# Designing a minibinder against succinate–CoA ligase subunit alpha

The target is the alpha subunit of ADP-forming succinate–CoA ligase, an enzyme of the citric acid cycle. Its binding site spans several helices and loops, mixing nonpolar patches with exposed backbone and charged side chains.

Target sequence: MSILVDEDTRVVVQGITGGEGKFHTEQMMEYGTNVVAGAVPGRGGQEVAGVPVYDTVSQAVREEDADASVIFVPPAFAADAIFESLDSELDLAVAITEGIPTQDMSKVYKRLSEVDTHLVGPNCPGLITPDEAKLGILPGNIFSSGNVGLVSRSGTLTYQVVDNLTNRGLGQTTAVGIGGDPIIGTSFVDALSLFEEDPETDAVVMCGEIGGEDEEQAAEFIAENMDTPVAGFIAGRTAPPGKRMGHAGAIVSGSGTGTAESKIDALNDAGVPVGDTPEEVADNVEDLL

Starting binder, 91 residues: MEKTILDIAKELVEEYGKEYFEQGGYDIKDTPEEFKEMVNEEVQLLKMIKDPELRQYVKYLSAWRFLKRAMGQGMTVEEVFEIIEEVEEEN

The two are predicted to dock like this:
Amino acid sequence: MSILVDEDTRVVVQGITGGEGKFHTEQMMEYGTNVVAGAVPGRGGQEVAGVPVYDTVSQAVREEDADASVIFVPPAFAADAIFESLDSELDLAVAITEGIPTQDMSKVYKRLSEVDTHLVGPNCPGLITPDEAKLGILPGNIFSSGNVGLVSRSGTLTYQVVDNLTNRGLGQTTAVGIGGDPIIGTSFVDALSLFEEDPETDAVVMCGEIGGEDEEQAAEFIAENMDTPVAGFIAGRTAPPGKRMGHAGAIVSGSGTGTAESKIDALNDAGVPVGDTPEEVADNVEDLL
Amino acid sequence: MEKTILDIAKELVEEYGKEYFEQGGYDIKDTPEEFKEMVNEEVQLLKMIKDPELRQYVKYLSAWRFLKRAMGQGMTVEEVFEIIEEVEEEN
């Protein structure tokens, strides 16, 4: 089974007529995702990637029974696109867009407390339930169906963690990229809560990064609320001397900074083993199962 | 032969046109030096990906992100190409 998306999810793509929107619509459809419509103001009546385009998300709901959206709308207009999805009472909106002004997201976040729609993102790769549906830009070929949930706010390093899990036969129930922005719709705690209630998820991998307090808050939630075991990974711990490598370069050396050490200590105190490498994360998952 | 990020970026500009990527609307305020560091970080991550199919897909994601993100900073497509090329040649 899964969280948030499955093979029956019916997807409307907002921004489908843009180059990025069209490209990823084709990638999602090739993976097997049920994209049933696009929604772009003023473009109703067109067809893109073999699906009808409507002027509004509400039309796509009425005409095609869409229950989820994926948003590739430019950042200046992306909050309006998110509000449209929330006002259409979709089950899920997935906002890929990077660069949405924080003030716009503050308004979106307030609105989220008033609706039942889940928002994943913004500035995220989306989510995937392997062999059922991919909503977003994740590379589908490295995921396989299994019993390991995954939630990450890391970037490209997530793919190495997943590839290692898959190669060990540790397939996934659902993998969720929650995004790196200061205000996001789905937190680690939100995703972990969903995985705790999922009877098919036997362990969860949590990929964090330095900065903020999100991982420390997740550790507290895990200690107090979860029976499902969690294995951790923290990106961005170190970079090679004299060069800024961002989050990926730190994996090779294995040493943490004070900020990363605080996150690792919090996770360890909650019973979460933290791997220094993607390979160690997979080792830890095997030990927890 | 596997395409570079630069190869892909040039193909995207050829397919969609320079004006598509120069539309603006991105509120991302990296300096050219910060953009180059981001490109270098991604190239280093790509070296760690052993699966050529995965690596090729991630290069496509990177090309989209670099073209779209850098354009909001007043750089031309040609300047974006130059930075990508420089980083890829150094690595």
């Amino acid at each position: 089974m899964s969280i948030l998306v499955d093979e029956d999810t019916r997807v409307v793509v907002q921004g489908i007529t843009g180059g990025e929107g069209k490209f990823h619509t084709e990638q999602m459809m090739e993976y097997g995702t049920n994209v049933v419509a696009g929604a772009v103001p003023g473009r109703g009546g067109q067809e893109v990637a073999g699906v009808p385009v409507y002027d509004t998300v509400s039309q796509a709901v009425r005409e095609e029974d869409a229950d989820a959206s994926v948003i590739f709308v430019p950042p200046a207009f992306a909050a309006d696109a998110i509000f449209e999805s929330l006002d259409s009472e979709l089950d899920l909106a997935v906002a890929i867009t990077e660069g949405i002004p924080t003030q716009d997201m503050s308004k979106v976040y307030k609105r989220l407390s008033e609706v039942d729609t889940h928002l994943v993102g913004p500035n995220c790769p989306g989510l995937i339930t392997p062999d059922e549906a991919k909503l977003g830009i994740l590379p589908g070929n490295i995921f396989s169906s299994g019993n390991v949930g995954l939630v990450s706010r890391s970037g490209t390093l997530t793919y190495q963690v997943v590839d290692n899990l898959t190669n060990r036969g540790l397939g996934q129930t659902t993998a969720v990229g929650i995004g790196g922005d200061p205000i996001i719709g789905t937190s680690f705690v939100d995703a972990l809560s969903l995985f705790e209630e999922d009877p098919e998820t036997d362990a969860v991998v949590m990929c964090g990064e330095i900065g903020g307090e999100d991982e420390e808050q997740a550790a507290e939630f895990i200690a107090e609320n979860m029976d499902t075991p969690v294995a951790g990974f923290i990106a961005g711990r170190t970079a090679p001397p004299g060069k800024r490598m961002g989050h990926a370069g730190a994996i090779v050396s294995g040493s943490g900074t004070g900020t990363a050490e605080s996150k690792i200590d919090a996770l360890n105190d909650a019973g979460v083993p933290v791997g220094d490498t993607p390979e160690e994360v997979a080792d830890n998952v095997e030990d927890l199962l | 032969m596997e395409k570079t990020i630069l190869d892909i970026a040039k193909e995207l500009v050829e397919e969609y046109g320079k004006e598509y990527f120069e539309q603006g609307g991105y509120d991302i305020k990296d300096t050219p030096e910060e953009f180059k560091e981001m490109v270098n970080e991604e190239v280093q991550l790509l070296k760690m990906i052993k699966d050529p199919e995965l690596r090729q897909y991630v290069k496509y994601l990177s090309a989209w992100r670099f073209l779209k993100r850098a354009m909001g900073q007043g750089m031309t497509v040609e300047e974006v190409f130059e930075i990508i090329e420089e980083v890829e040649e150094e690595n």

All structures and outcomes here are computed predictions, and none has been tested experimentally. Each candidate makes one edit to the parent, meaning the best design so far, and is compared with it. Edits always name binder residues.

1. L61, in the binder's third helix, rests against target I137. At a best estimate, does L61Y strengthen, weaken or preserve binding? It weakens it greatly, by this prediction. The variant cannot be placed reliably on the target, so its contacts are unknown. The larger, hydroxyl-bearing ring may not fit a space that suits leucine.

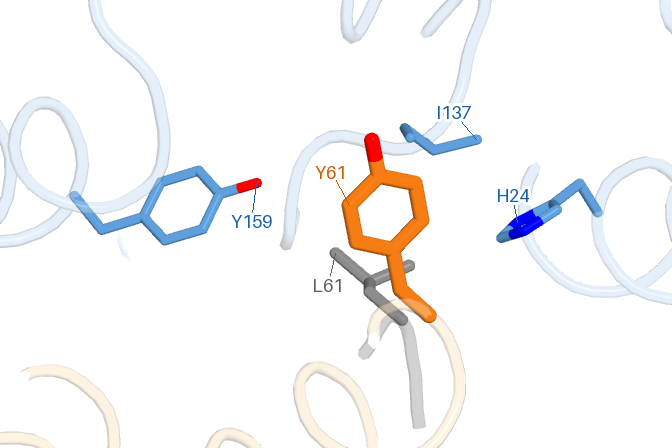
L61Y near target H24, I137 and Y159, with the old side chain gray, the new one orange and target residues blue. Throughout, dashed lines are the polar contacts of just the one model drawn; the text counts only contacts that most of the models share.

2. K68, also in the binder's third helix, forms a salt bridge with target E20. Is K68R expected to enhance or reduce affinity? It is expected to do neither, and lysine stays. Arginine pairs with target E20 and E98. Elsewhere, binder D27 meets target P101, while binder D30 and E37 form salt bridges with target R244 and K243, respectively. These additions bring no clear benefit, suggesting that either positive side chain serves.

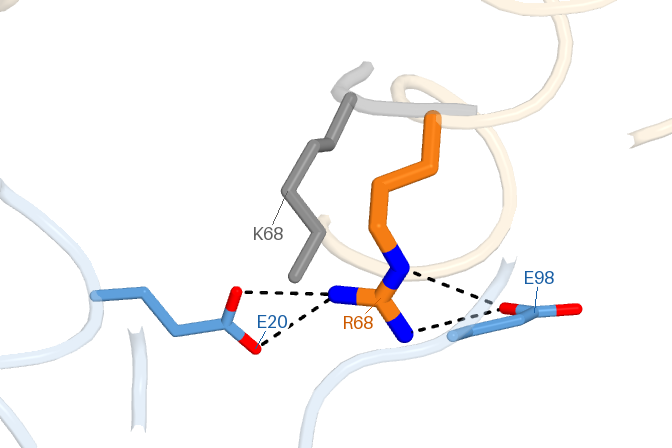
K68R with target E20 and E98.

3. Y57, in the binder's third helix, touches target Q27, I137 and P139 and hydrogen-bonds to the I137 backbone. Would Y57V hurt the binder's grip? Yes, it is predicted to weaken binding. Valine reaches only P139. Binder L54 gains contact with target Y159 and D163, while binder I28 loses target E98. The likely cost is the loss of tyrosine's reach and hydrogen bond.

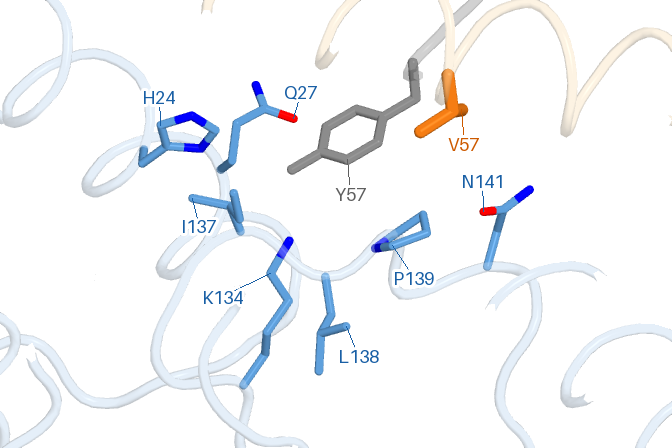
Y57V with target H24, Q27, K134, I137, L138, P139 and N141.

4. L54, early in the binder's third helix, lies against target P139 and I142. How does L54E change predicted affinity? It probably lowers it sharply. No dependable bound arrangement emerges, but a plausible reason is the cost of drawing a charged group out of water onto a nonpolar patch.

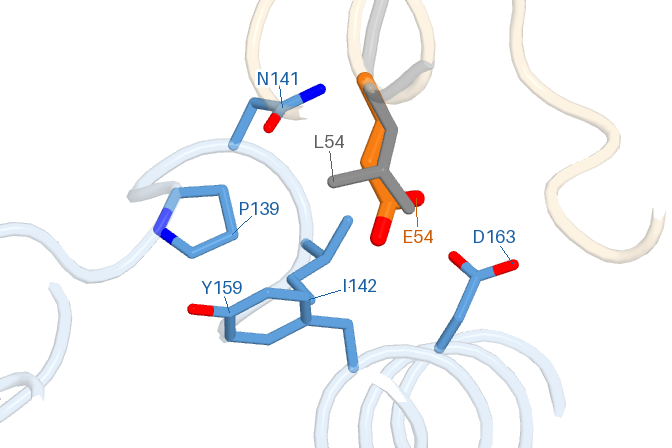
L54E laid onto the parent's pose, with target P139, N141, I142, Y159 and D163.

5. R69, in the binder's third helix, makes a salt bridge with target E98. Is R69Q predicted to bind more strongly or more weakly than the parent? Neither, it is about on par. Glutamine finds no lasting partner. Binder I28 also loses target E98, while binder M48 picks up target L157. The salt bridge appears dispensable in this parent.

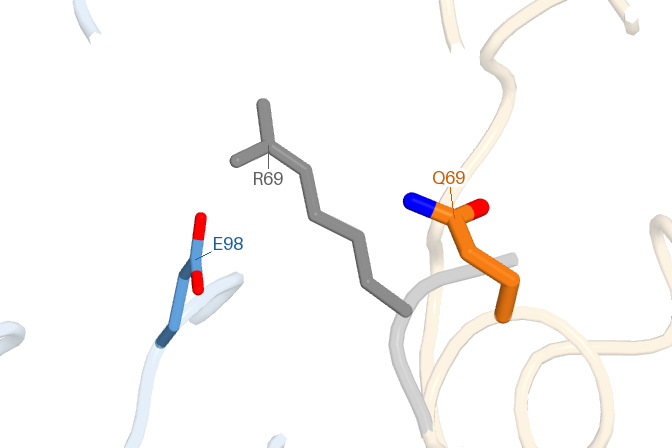
R69Q with target E98.

6. R69A cuts the same partner of target E98 down to a methyl side chain. Does the best estimate have it strengthening, weakening or preserving binding? It preserves it, by this prediction. Alanine makes no consistent contact. Binder Y26, I28 and Y57 lose target P75, E98 and Q27, respectively, while binder D27 gains target P101. Side-chain length seems to matter little here.

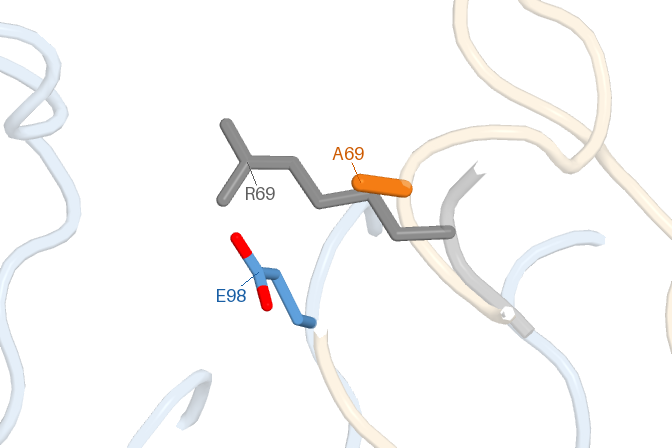
R69A with target E98.

7. L45, in the binder's second helix, sits against target T156 and L157. Is L45T expected to be affinity-enhancing or affinity-reducing? It is expected to be neither. The smaller, more polar threonine touches the same residues, which suggests that this spot does not require a large hydrophobic group.

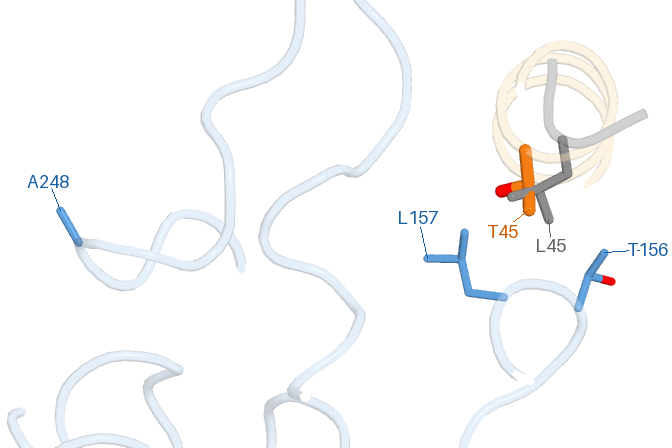
L45T with target T156, L157 and A248.

8. R69E reverses the charge of the arginine that pairs with target E98. Would this loosen the binder's hold? No, predicted binding stays about level. Glutamate has no stable contact, the binder shifts on the target, and binder I28 loses target E98. The new acid may simply stay far enough from E98 to escape repulsion.

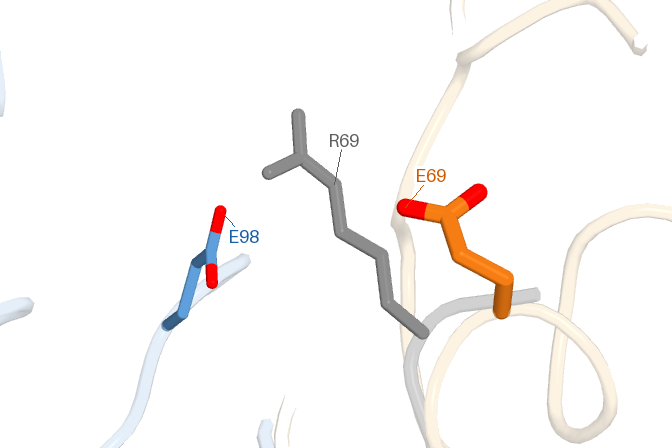
R69E with target E98.

9. L61S replaces the third-helix leucine that rests on target I137. How does it change affinity in the model? It probably lowers it by a wide margin. Serine only grazes I137. A new salt bridge from binder D30 to target R244 and contact between binder Y57 and target L138 do not compensate. Together with L61Y, this suggests a need for a medium-sized nonpolar side chain.

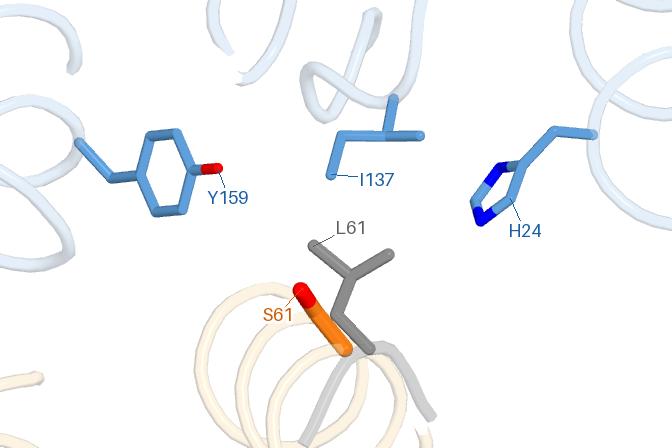
L61S with target H24, I137 and Y159.

10. The parent is still the starting design, with its L45 against target T156 and L157. Is L45E a stronger or weaker binder? It is predicted to be much stronger, and it becomes the parent. Glutamate keeps those contacts as the binder settles into a different position. Binder I49 now meets target T156, and binder K50 gains a backbone hydrogen bond to target Q160 and a salt bridge with target E279. Binder Y57 loses target Q27. Since leucine, threonine and glutamate all touch the same residues, the benefit may come from the repositioning and the contacts it brings.

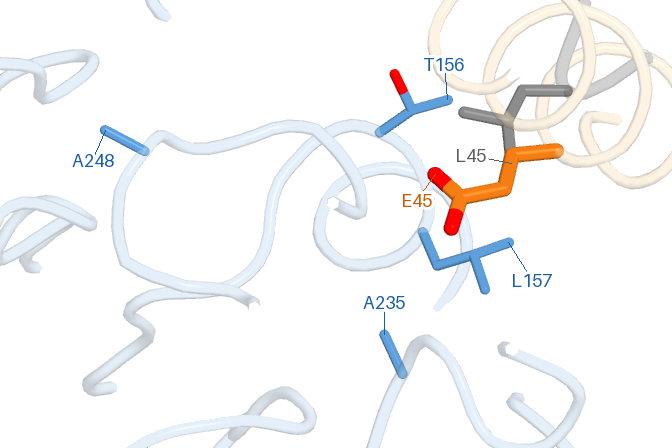
L45E with target T156, L157, A235 and A248.

11. I28, in the loop after the binder's first helix, touches target E98. With L45E in place, is I28Y estimated to strengthen, weaken or preserve binding? It preserves it, by this estimate, and is not kept. Tyrosine makes no persistent contact, while binder E37 gains a salt bridge with target K243. The isoleucine contact probably contributes little.

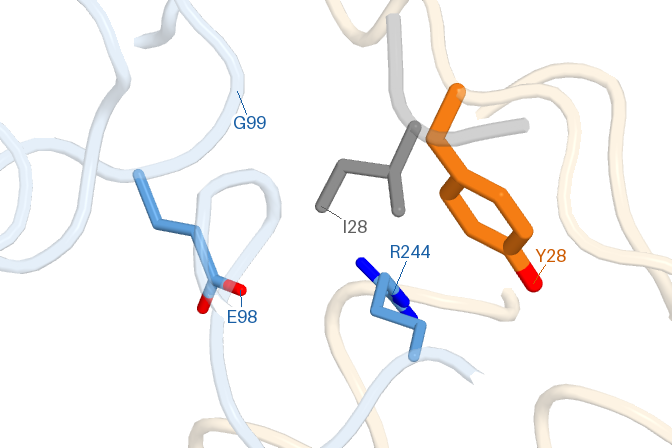
I28Y with target E98, G99 and R244.

12. Y26, in the same binder loop, lies against target P75. Should Y26W be expected to enhance or reduce affinity? Neither is expected, and tyrosine stays. Tryptophan keeps P75 and extends to target E98. Aromatic rings often sit well on proline, and either ring seems adequate here.

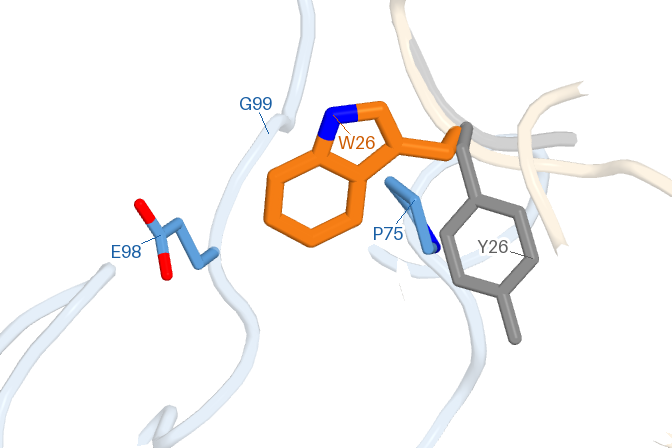
Y26W with target P75, E98 and G99.

13. Y20, earlier in that binder loop, hydrogen-bonds to the backbone of target G19. Would Y20E hurt the binder's grip? No, it is predicted to improve it, and this candidate becomes the parent. Glutamate keeps a hydrogen bond to that backbone. Binder Q23 now touches target P74, binder Y26 reaches target G99, and binder D27 forms a backbone-to-backbone hydrogen bond with G99. Replacing the bulky ring may let the loop lie closer to the target.

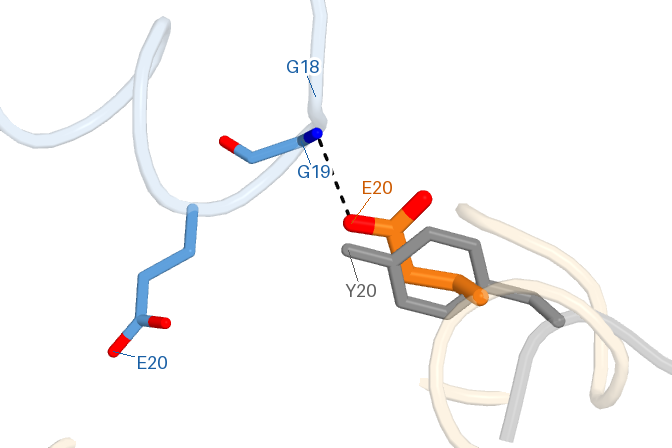
Binder edit Y20E with target G18, G19 and E20.

14. In this parent, binder L54 touches target P139, I142, Y159 and D163. How does L54V change predicted affinity? It probably leaves it unchanged, and leucine stays. Valine keeps P139 and I142 but loses the others. Binder E45 gains a hydrogen bond to the target T156 backbone and binder I49 meets target Y159, while binder D51 comes near the like-charged target D163. Set beside L54E in the earlier parent, this suggests that nonpolar character matters more here than exact size.

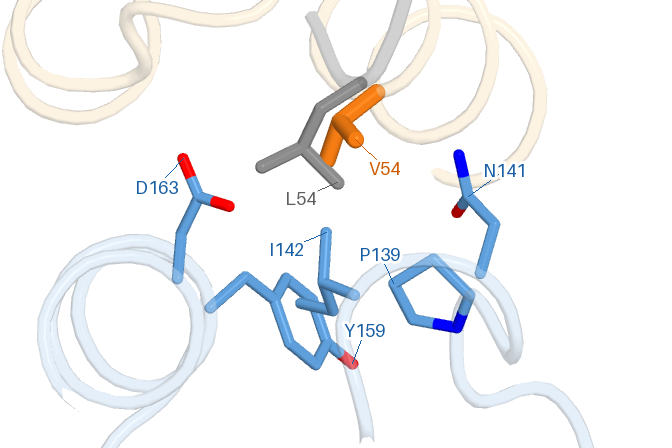
L54V with target P139, N141, I142, Y159 and D163.

The best design overall carries L45E and Y20E, and it is predicted to bind far better than the start.

Final sequence: MEKTILDIAKELVEEYGKEEFEQGGYDIKDTPEEFKEMVNEEVQELKMIKDPELRQYVKYLSAWRFLKRAMGQGMTVEEVFEIIEEVEEEN

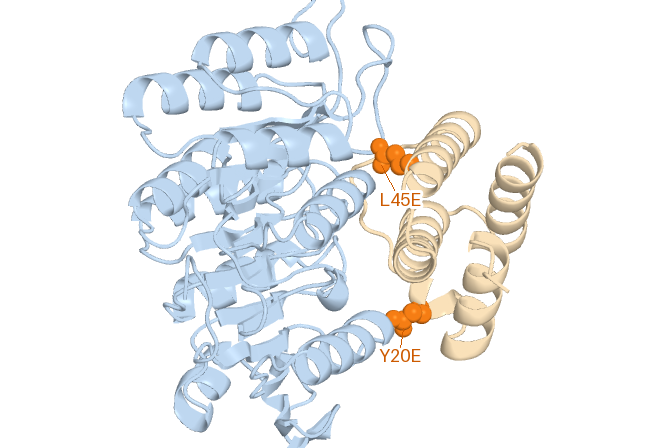
The whole final complex, with the target pale blue, the binder pale orange and the side chains that differ from the start as orange spheres.

Against this target, the predictions favor a well-fitted, largely nonpolar face on the binder's third helix. That means leucine at 61 against target I137, leucine or valine at 54 against target P139 and I142, and tyrosine at 57 to reach the I137 backbone. They also favor glutamate at binder position 45, beside target T156 and L157, and at binder position 20, beside target G19. Neither glutamate forms a salt bridge with the target, so both may work by helping nearby binder residues engage it.

Binder positions 26, 28, 68 and 69 tolerate the replacements tried, and extra salt bridges alone do not reliably improve predicted binding. The changes to avoid, by these predictions, are a bulky ring or a small polar group at binder position 61, a negative charge at 54, and a short side chain that gives up the hydrogen bond at 57.